The target is a MarR family transcriptional regulator from Erythrobacteraceae.

Target sequence: MSEPFGLPTGSLTVMALVEANPGSSQAALATQAGITGPSLVGILDELEKRGLVRRERSPTDRRRNMLVLTDEGKAMSERLFTAVDAIETPIREALGKEDYAQLIAALERAIAACVEGEDGR

Starting binder sequence: RLRLEFLRQGDVHFAFLFLEDENGRQRPLAAAALDENGRSLRVLAAEENERGDFIYIFRDSEGRPIVVRVPPQ

In silico complex, binder last:
């Protein structure tokens, strides 16, 4: 099971996208998550079954439903953020706190240099 | 070998560091983001989707998630 609490793989991504993109269609959410429509439907069905997501009628188009996180869904997403912060852990542990911070700072300087060049100055 | 990928999404600029092996497979090592004011945004989580993309989730200055999909290559 790749997600804690027995949730389907991709649940954190989908909940984050719902929170970040109020009013987005299911097709747009699937594209943003990089998954198929049926995969997204499966994830949404499970999240709705658990009371983490619900459908509401759109305030601007009564014929359309929009997806929202419930209060429980917001709480669960915070717990999942804590539980699945795993990609950086091996490199952080290998370098130690100070060296890892220097690596991140170097990446930030590289970003800044690229942005400055793009602005033409 | 190391691969550094720069991305822009809206007003946020990203750098993603990957380790690429001899078969061209990529392993994420680190990620950084700066907003339009140069403020560092912290990565909260990252996961891989069914297509092999890496999905990174950051949090903006107001606590809202920012989701960035980084395809392989």
């Amino acid at each position: 099971m790749s997600e804690p609490f027995g949730l389907p793989t991709g649940s954190l991504t989908v909940m984050a996208l719902v929170e970040a993109n109020p009013g987005s269609s299911q097709a747009a959410l699937a594209t943003q998550a990089g998954i198929t429509g049926p995969s997204l439907v499966g994830i949404l069905d499970e999240l709705e079954k658990r009371g983490l997501v619900r459908r509401e009628r759109s305030p601007t188009d009564r014929r359309r439903n929009m997806l929202v996180l419930t209060d429980e869904g917001k709480a669960m997403s915070e717990r999942l953020f804590t539980a699945v912060d795993a990609i950086e852990t091996p490199i952080r542990e290998a370098l130690g706190k100070e060296d890892y911070a220097q690596l991140i700072a170097a990446l930030e300087r590289a970003i800044a240099a690229c942005v400055e060049g793009e602005d033409g100055r | 070998r190391l691969r550094l990928e720069f991305l822009r999404q809206g007003d946020v600029h990203f750098a993603f560091l990957f380790l690429e092996d001899e078969n061209g497979r990529q392993r994420p090592l680190a990620a950084a983001a700066l907003d339009e004011n140069g403020r560092s945004l912290r990565v909260l989580a990252a996961e891989e989707n069914e297509r092999g993309d890496f999905i990174y989730i950051f949090r903006d200055s107001e606590g809202r998630p920012i989701v960035v999909r980084v395809p392989p290559q």

All structures and effects on binding described here are computed predictions, not measurements.

## Trial 1

Q: Binder A32 rests against target L107, and binder I57 against target L12, A16 and F81. What does A32L/I57T do?

A: Predicted binding is reduced, so the starting design remains the parent, the basis for the next trial. L32 adds contact with target E108 and I111, but T57 only grazes A16, and binder S40 loses its hydrogen bond to target E108. Small, polar threonine may cover the hydrophobic patch poorly, though either replacement could be responsible.

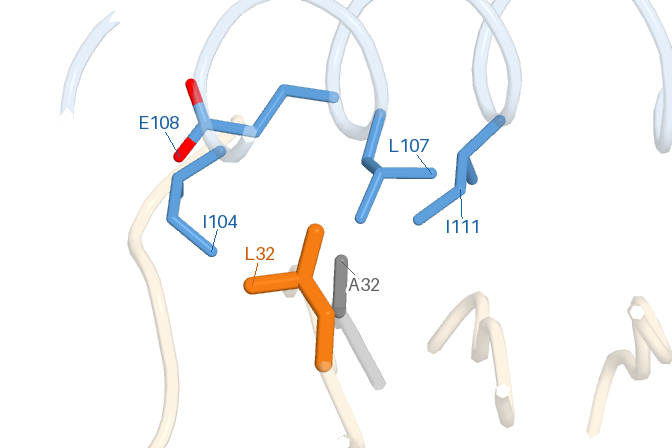
A32L beside target I104, L107, E108 and I111, with the old side chain gray, the new one orange and target residues blue. Only one of the repeated predictions is pictured each time, with dashes for its possible hydrogen bonds; only those that persist from model to model count as bonds in the text.

## Trial 2

Q: Binder L44 touches target F81, while binder E47 hydrogen-bonds to target T13 and lies near target E3. How does L44M/E47L fare?

A: It improves predicted binding and becomes the parent. M44 still touches F81, and L47 lies against target L12. Removing the repulsion between two glutamates and adding hydrophobic contact may outweigh the lost hydrogen bonds, although methionine could also contribute.

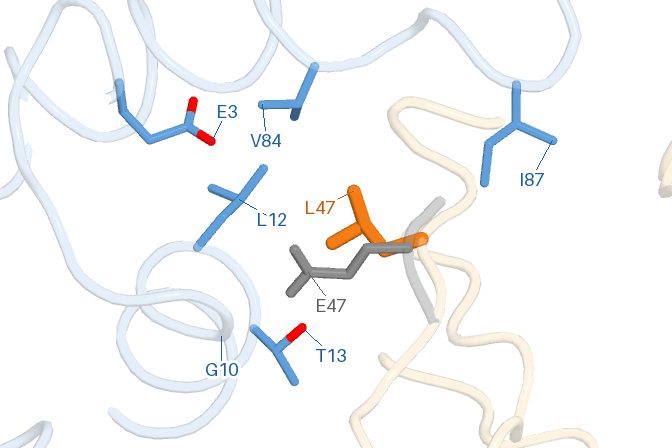
E47L with target E3, G10, L12, T13, V84 and I87.

## Trial 3

Q: What follows from L34R/R51N, where binder L34 meets target E108 and I111, and binder loop residue R51 meets target G34?

A: Predicted binding is essentially unchanged, and the parent stays. R34 keeps both contacts, perhaps because arginine's long carbon stem can stand in for leucine. N51 hydrogen-bonds to the backbone of target G34, with no net benefit from the pair.

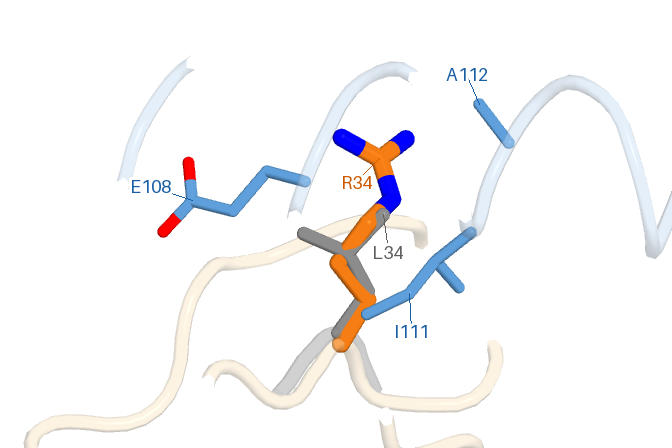
L34R near target E108, I111 and A112.

## Trial 4

Q: Binder P28 contacts target I87, and binder L47 target L12. Binder A33 and E48 only brush target I111 and I87, respectively. What about P28N/A33I/L47V/E48A?

A: Predicted binding is greatly reduced, and the set is dropped. N28 and A48 have no lasting contact, I33 remains marginal, and V47 leaves target L12 and just grazes T13. Lost hydrophobic contact at binder positions 28 and 47 is a plausible cause.

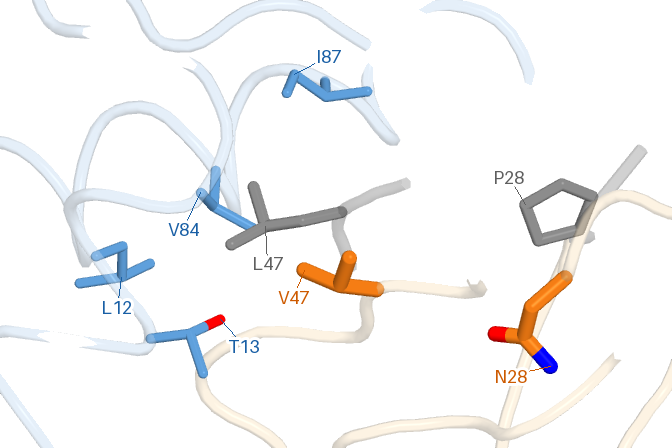
L47V and P28N with target L12, T13, V84 and I87.

## Trial 5

Q: Binder L47 sits against target L12, and binder R69 against target G34. What happens with two aromatic rings, L47F/R69F?

A: The pair reduces predicted binding and is not kept. F47 reaches target L12 and V84, and F69 moves to target A33. Elsewhere, binder N49 loses a backbone hydrogen bond, and binder L29 and A30 lose target I91 and L103. The rings may shift how the binder sits.

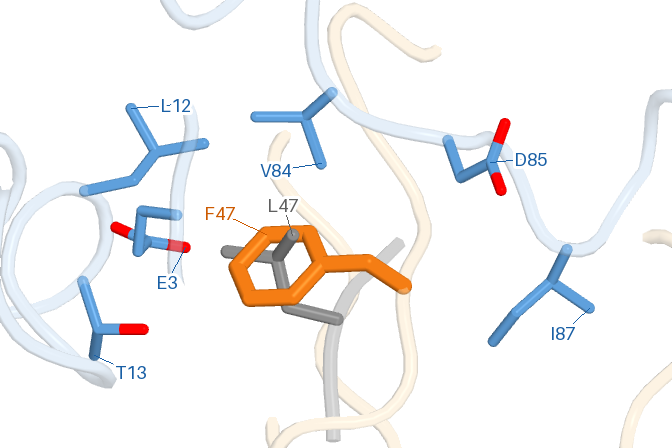
L47F among target E3, L12, T13, V84, D85 and I87.

## Trial 6

Q: Binder F6 covers target A110, I111 and C114, while binder L29, A30 and M44 touch target I91, L103 and F81, respectively. What comes of F6V/L29V/A30L/M44S?

A: With predicted binding reduced, the parent stands. V29 and S44 keep their partners, and L30 spreads across target E88, Y100, L103, I104 and L107, but V6 retains only C114. Losing the ring's broad coverage may cost more than L30 adds, or L30 may crowd its site.

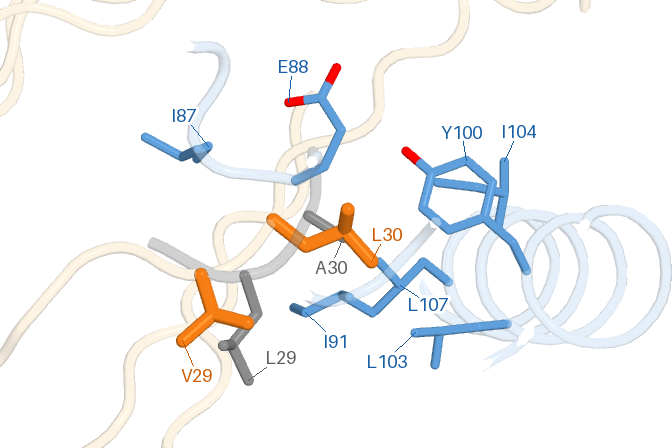
A30L and L29V with target I87, E88, I91, Y100, L103, I104 and L107.

## Trial 7

Q: Binder L34 borders target E108 and I111, and binder M44 borders target F81. What is the effect of L34R/M44S?

A: Predicted binding is reduced, and neither replacement is retained. R34 now touches target I111 and A112, S44 still meets F81, and binder E50 loses its hydrogen bond to target S39. Since L34R was tolerated in trial 3, serine's smaller surface may be the cost in this setting.

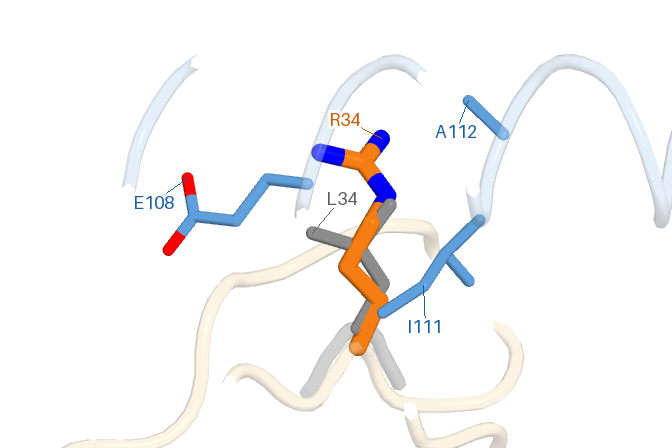
L34R alongside target E108, I111 and A112.

## Trial 8

Q: Binder A31 lightly touches target E88, I104 and L107, and binder E48 skims target I87. Binder R59 forms a salt bridge with target E78, and binder R69 contacts target G34. What does A31R/E48H/R59L/R69K do?

A: It greatly reduces predicted binding and is discarded. The complex cannot be modelled with confidence, so new contacts are unknown. Leucine cannot form the salt bridge, and R31 may be too large and charged for its site, but both explanations are conjecture.

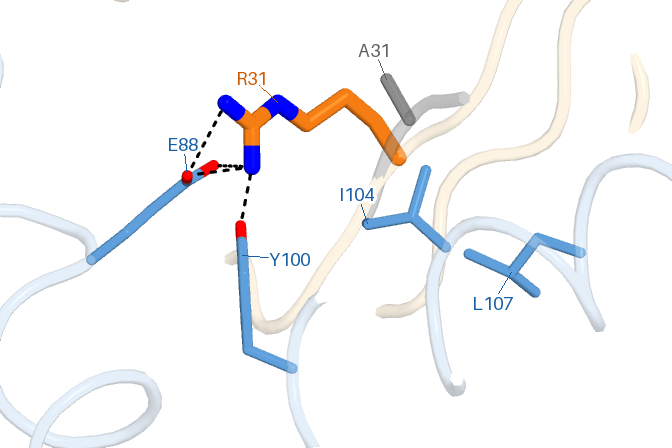
A31R with target E88, Y100, I104 and L107.

## Trial 9

Q: Binder A32 meets target L107, and binder V43 scarcely reaches target E88. How does A32M/V43M compare with the parent?

A: Predicted binding is reduced, so the parent is kept. M32 adds target E108 and I111, and M43 reaches I87, but binder P28 and A30 lose contacts. As with A32L, the hydrogen bond from binder S40 to target E108 disappears, suggesting that bulk at position 32 disturbs its neighbours.

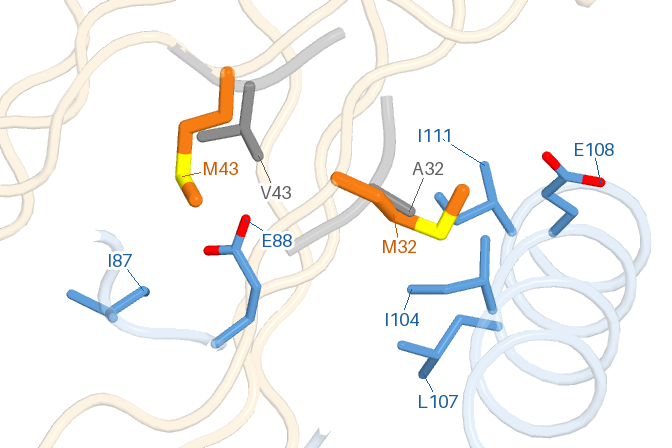
A32M and V43M with target I87, E88, I104, L107, E108 and I111.

## Trial 10

Q: What happens with H13R/R69F, given that binder H13 lies on target I111 and V115, and binder R69 on target G34?

A: The replacements reduce predicted binding and are set aside. R13 keeps only V115, while F69 contacts target L17, Q32 and A33. Binder N49 and E50 lose hydrogen bonds to target G34 and S39, respectively. N49 also lost a bond in trial 5, so F69 may unsettle this polar region.

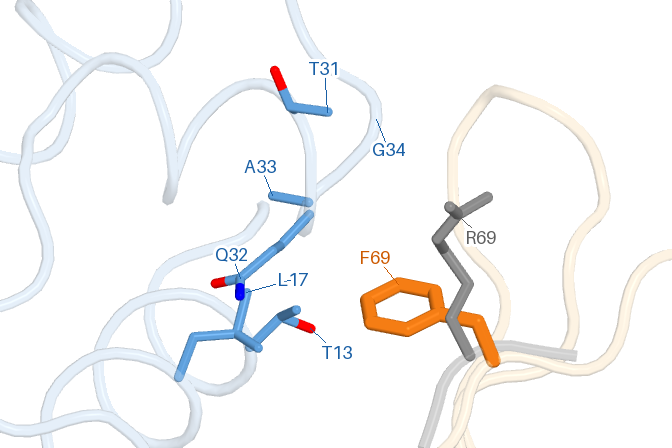
R69F near target T13, L17, T31, Q32, A33 and G34.

## Trial 11

Q: Binder M44, A46 and I55 touch target F81, E88 and T13, respectively, and binder I57 spans target L12, A16 and F81. What results from M44N/A46Y/I55Y/I57W?

A: Predicted binding is sharply reduced, leaving the parent in place. N44 keeps target F81, Y46 meets A86 and I87, Y55 hydrogen-bonds to the A33 backbone, and W57 adds L80. However, binder N49 loses both backbone hydrogen bonds. Three large rings may overfill this face.

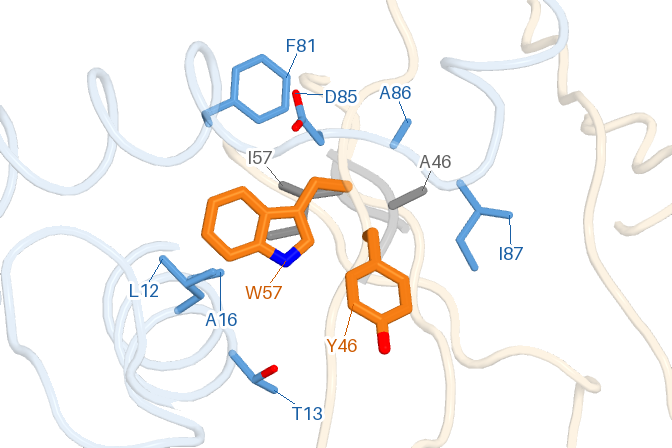
I57W and A46Y with target L12, T13, A16, F81, D85, A86 and I87.

## Trial 12

Q: Binder H13 contacts target I111 and V115, binder A15 target L107 and I111, and binder L47 target L12. How does H13V/A15I/L47V perform?

A: Predicted binding is reduced, and none is carried forward. I15 gains no partners, V13 loses target V115, and binder F6 loses target A110. V47 again misses target L12, probably because valine is too short.

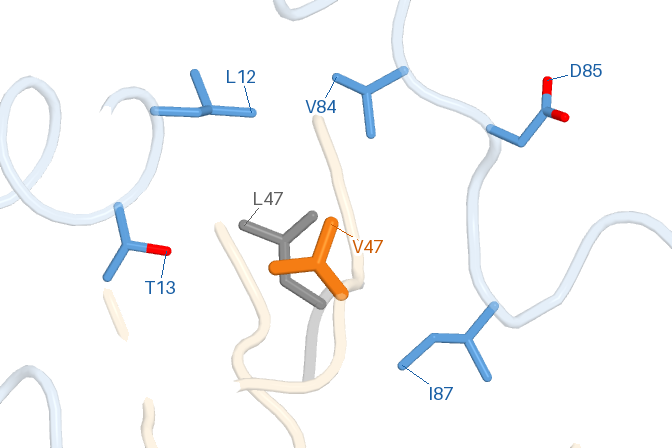
L47V with target L12, T13, V84, D85 and I87.

## Trial 13

Q: Binder H13 rests on target I111 and V115, binder L29 on target I91, and binder R51 on target G34. What about H13N/L29V/R51N?

A: This set reduces predicted binding, so the parent holds. V29 keeps target I91 and N51 hydrogen-bonds to the G34 backbone, but N13 loses I111. Each replacement of H13 has lost one of its two partners, suggesting that the ring's shape helps it span both.

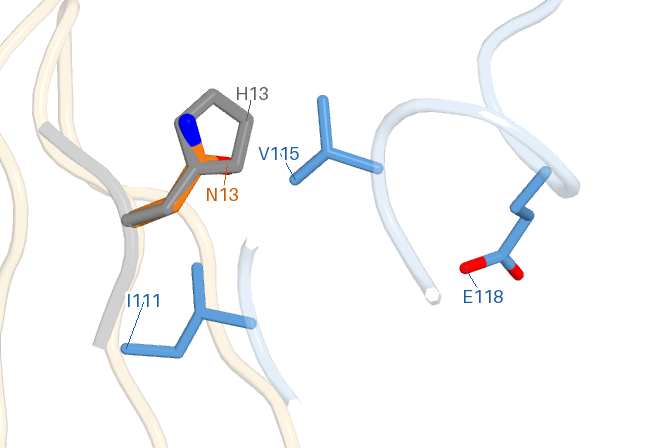
H13N beside target I111, V115 and E118.

## Trial 14

Q: Binder R51 and R69 both contact target G34. What does removing their charges with R51Q/R69L do?

A: It leaves predicted binding about unchanged, and the parent remains. L69 keeps the contact, while Q51 makes it only faintly. Neither positive charge appears essential.

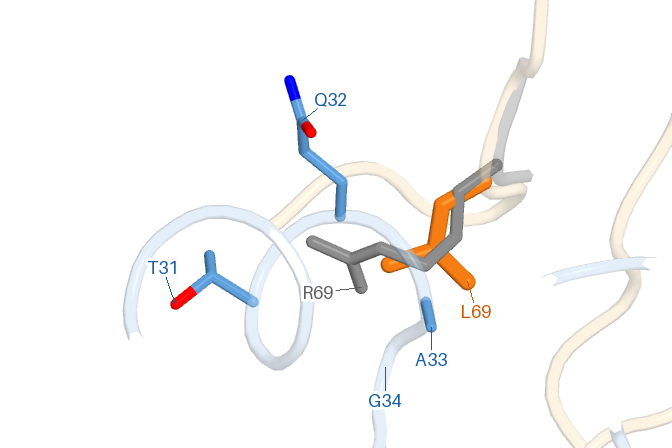
R69L with target T31, Q32, A33 and G34.

## Trial 15

Q: Binder L34 touches target E108 and I111, and binder M44 target F81. Binder A46 contacts target E88, which binder V43 only brushes. What follows from L34R/V43L/M44S/A46Q?

A: Predicted binding is improved, making this the new parent. R34 and S44 preserve the old contacts, while L43 and Q46 have no consistent partner. L34R/M44S alone reduced predicted binding, so adding V43L/A46Q makes the difference, though the contacts do not explain why.

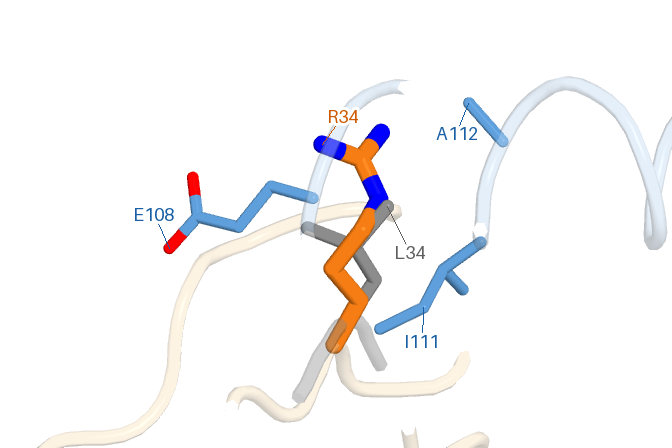
L34R next to target E108, I111 and A112.

## Trial 16

Q: Binder F6 covers target A110, I111 and C114, and binder R42 forms a salt bridge with target D85. Binder E50 touches target I35 and hydrogen-bonds to S39 and the T36 backbone. What does F6I/R42F/E50H do?

A: Predicted binding is greatly reduced, and the parent is retained. I6 only grazes target I111, F42 has no stable contact, and H50 keeps just I35. The salt bridge from binder R59 to target E78 also goes. These losses probably add up, but their shares cannot be separated.

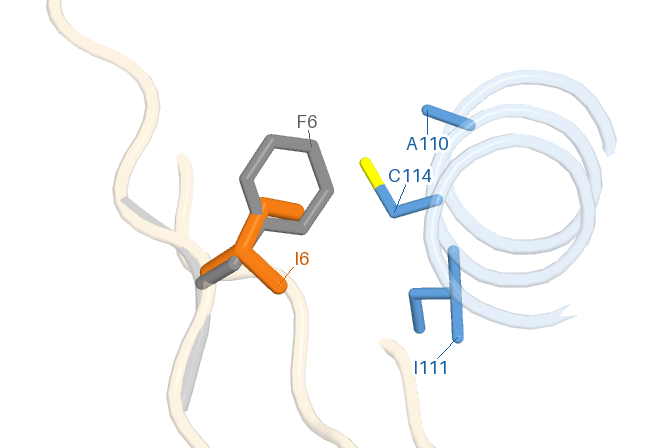
F6I with target A110, I111 and C114.

## Trial 17

Q: Binder R51 touches target G34 and hydrogen-bonds to its backbone, while binder Y56 and P71 make no regular target contact. How does R51N/Y56F/P71V fare?

A: The set improves predicted binding and is carried forward. N51 keeps the hydrogen bond, and F56 and V71 remain out of contact. Earlier sets containing R51N brought no gain, so an indirect effect on the binder's shape is possible, but the contacts offer no explanation.

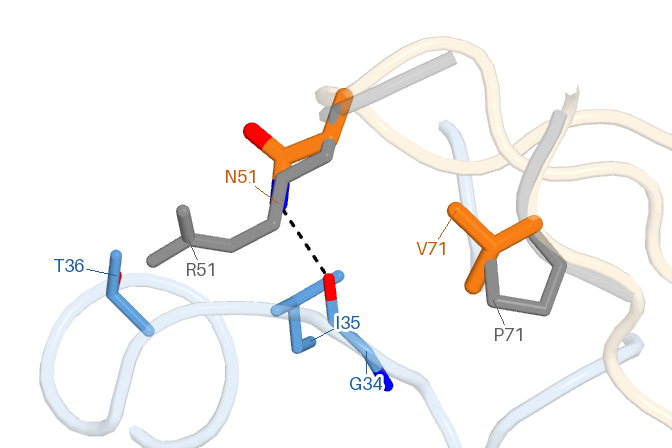
R51N and P71V with target G34, I35 and T36.

## What the target wants

The best design comes from trial 17 and differs from the start by L34R/V43L/L44S/A46Q/E47L/R51N/Y56F/P71V. Its predicted binding is greatly improved, and its interface is modelled with confidence.

Final binder sequence: RLRLEFLRQGDVHFAFLFLEDENGRQRPLAAAARDENGRSLRLSAQLENENGDFIFIFRDSEGRPIVVRVVPQ

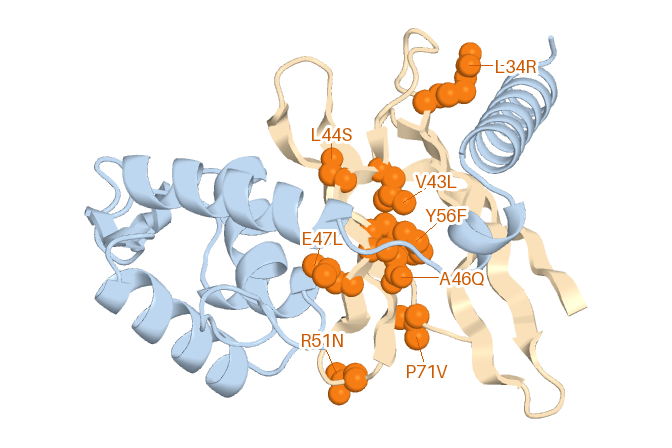
The whole final complex, with the target pale blue, the binder pale orange and side chains that differ from the start as orange spheres.

The predictions favor covering two largely hydrophobic helical surfaces. Along target L103 to V115, they favor rings at binder F6 and H13, and small alanines at 15, 30 and 32. Around target L12, A16 and F81, they favor medium-sized aliphatic residues at binder L47 and I57, with leucine rather than an acid near target E3.

They also favor keeping the polar links: salt bridges from binder R42 and R59 to target D85 and E78, and hydrogen bonds from binder S40 to target E108 and from binder N49, E50 and N51 to target A33, G34, T36 and S39. Binder positions 34, 44 and 51 accept different side chains, depending on the accompanying replacements.

The predictions disfavor sets that shrink binder positions 6, 47 or 57, enlarge 32, or put aromatic rings at 55, 57 or 69. Added contacts often come with reduced predicted binding when existing ones are lost. Because every trial combines replacements, these preferences for single positions remain inferences.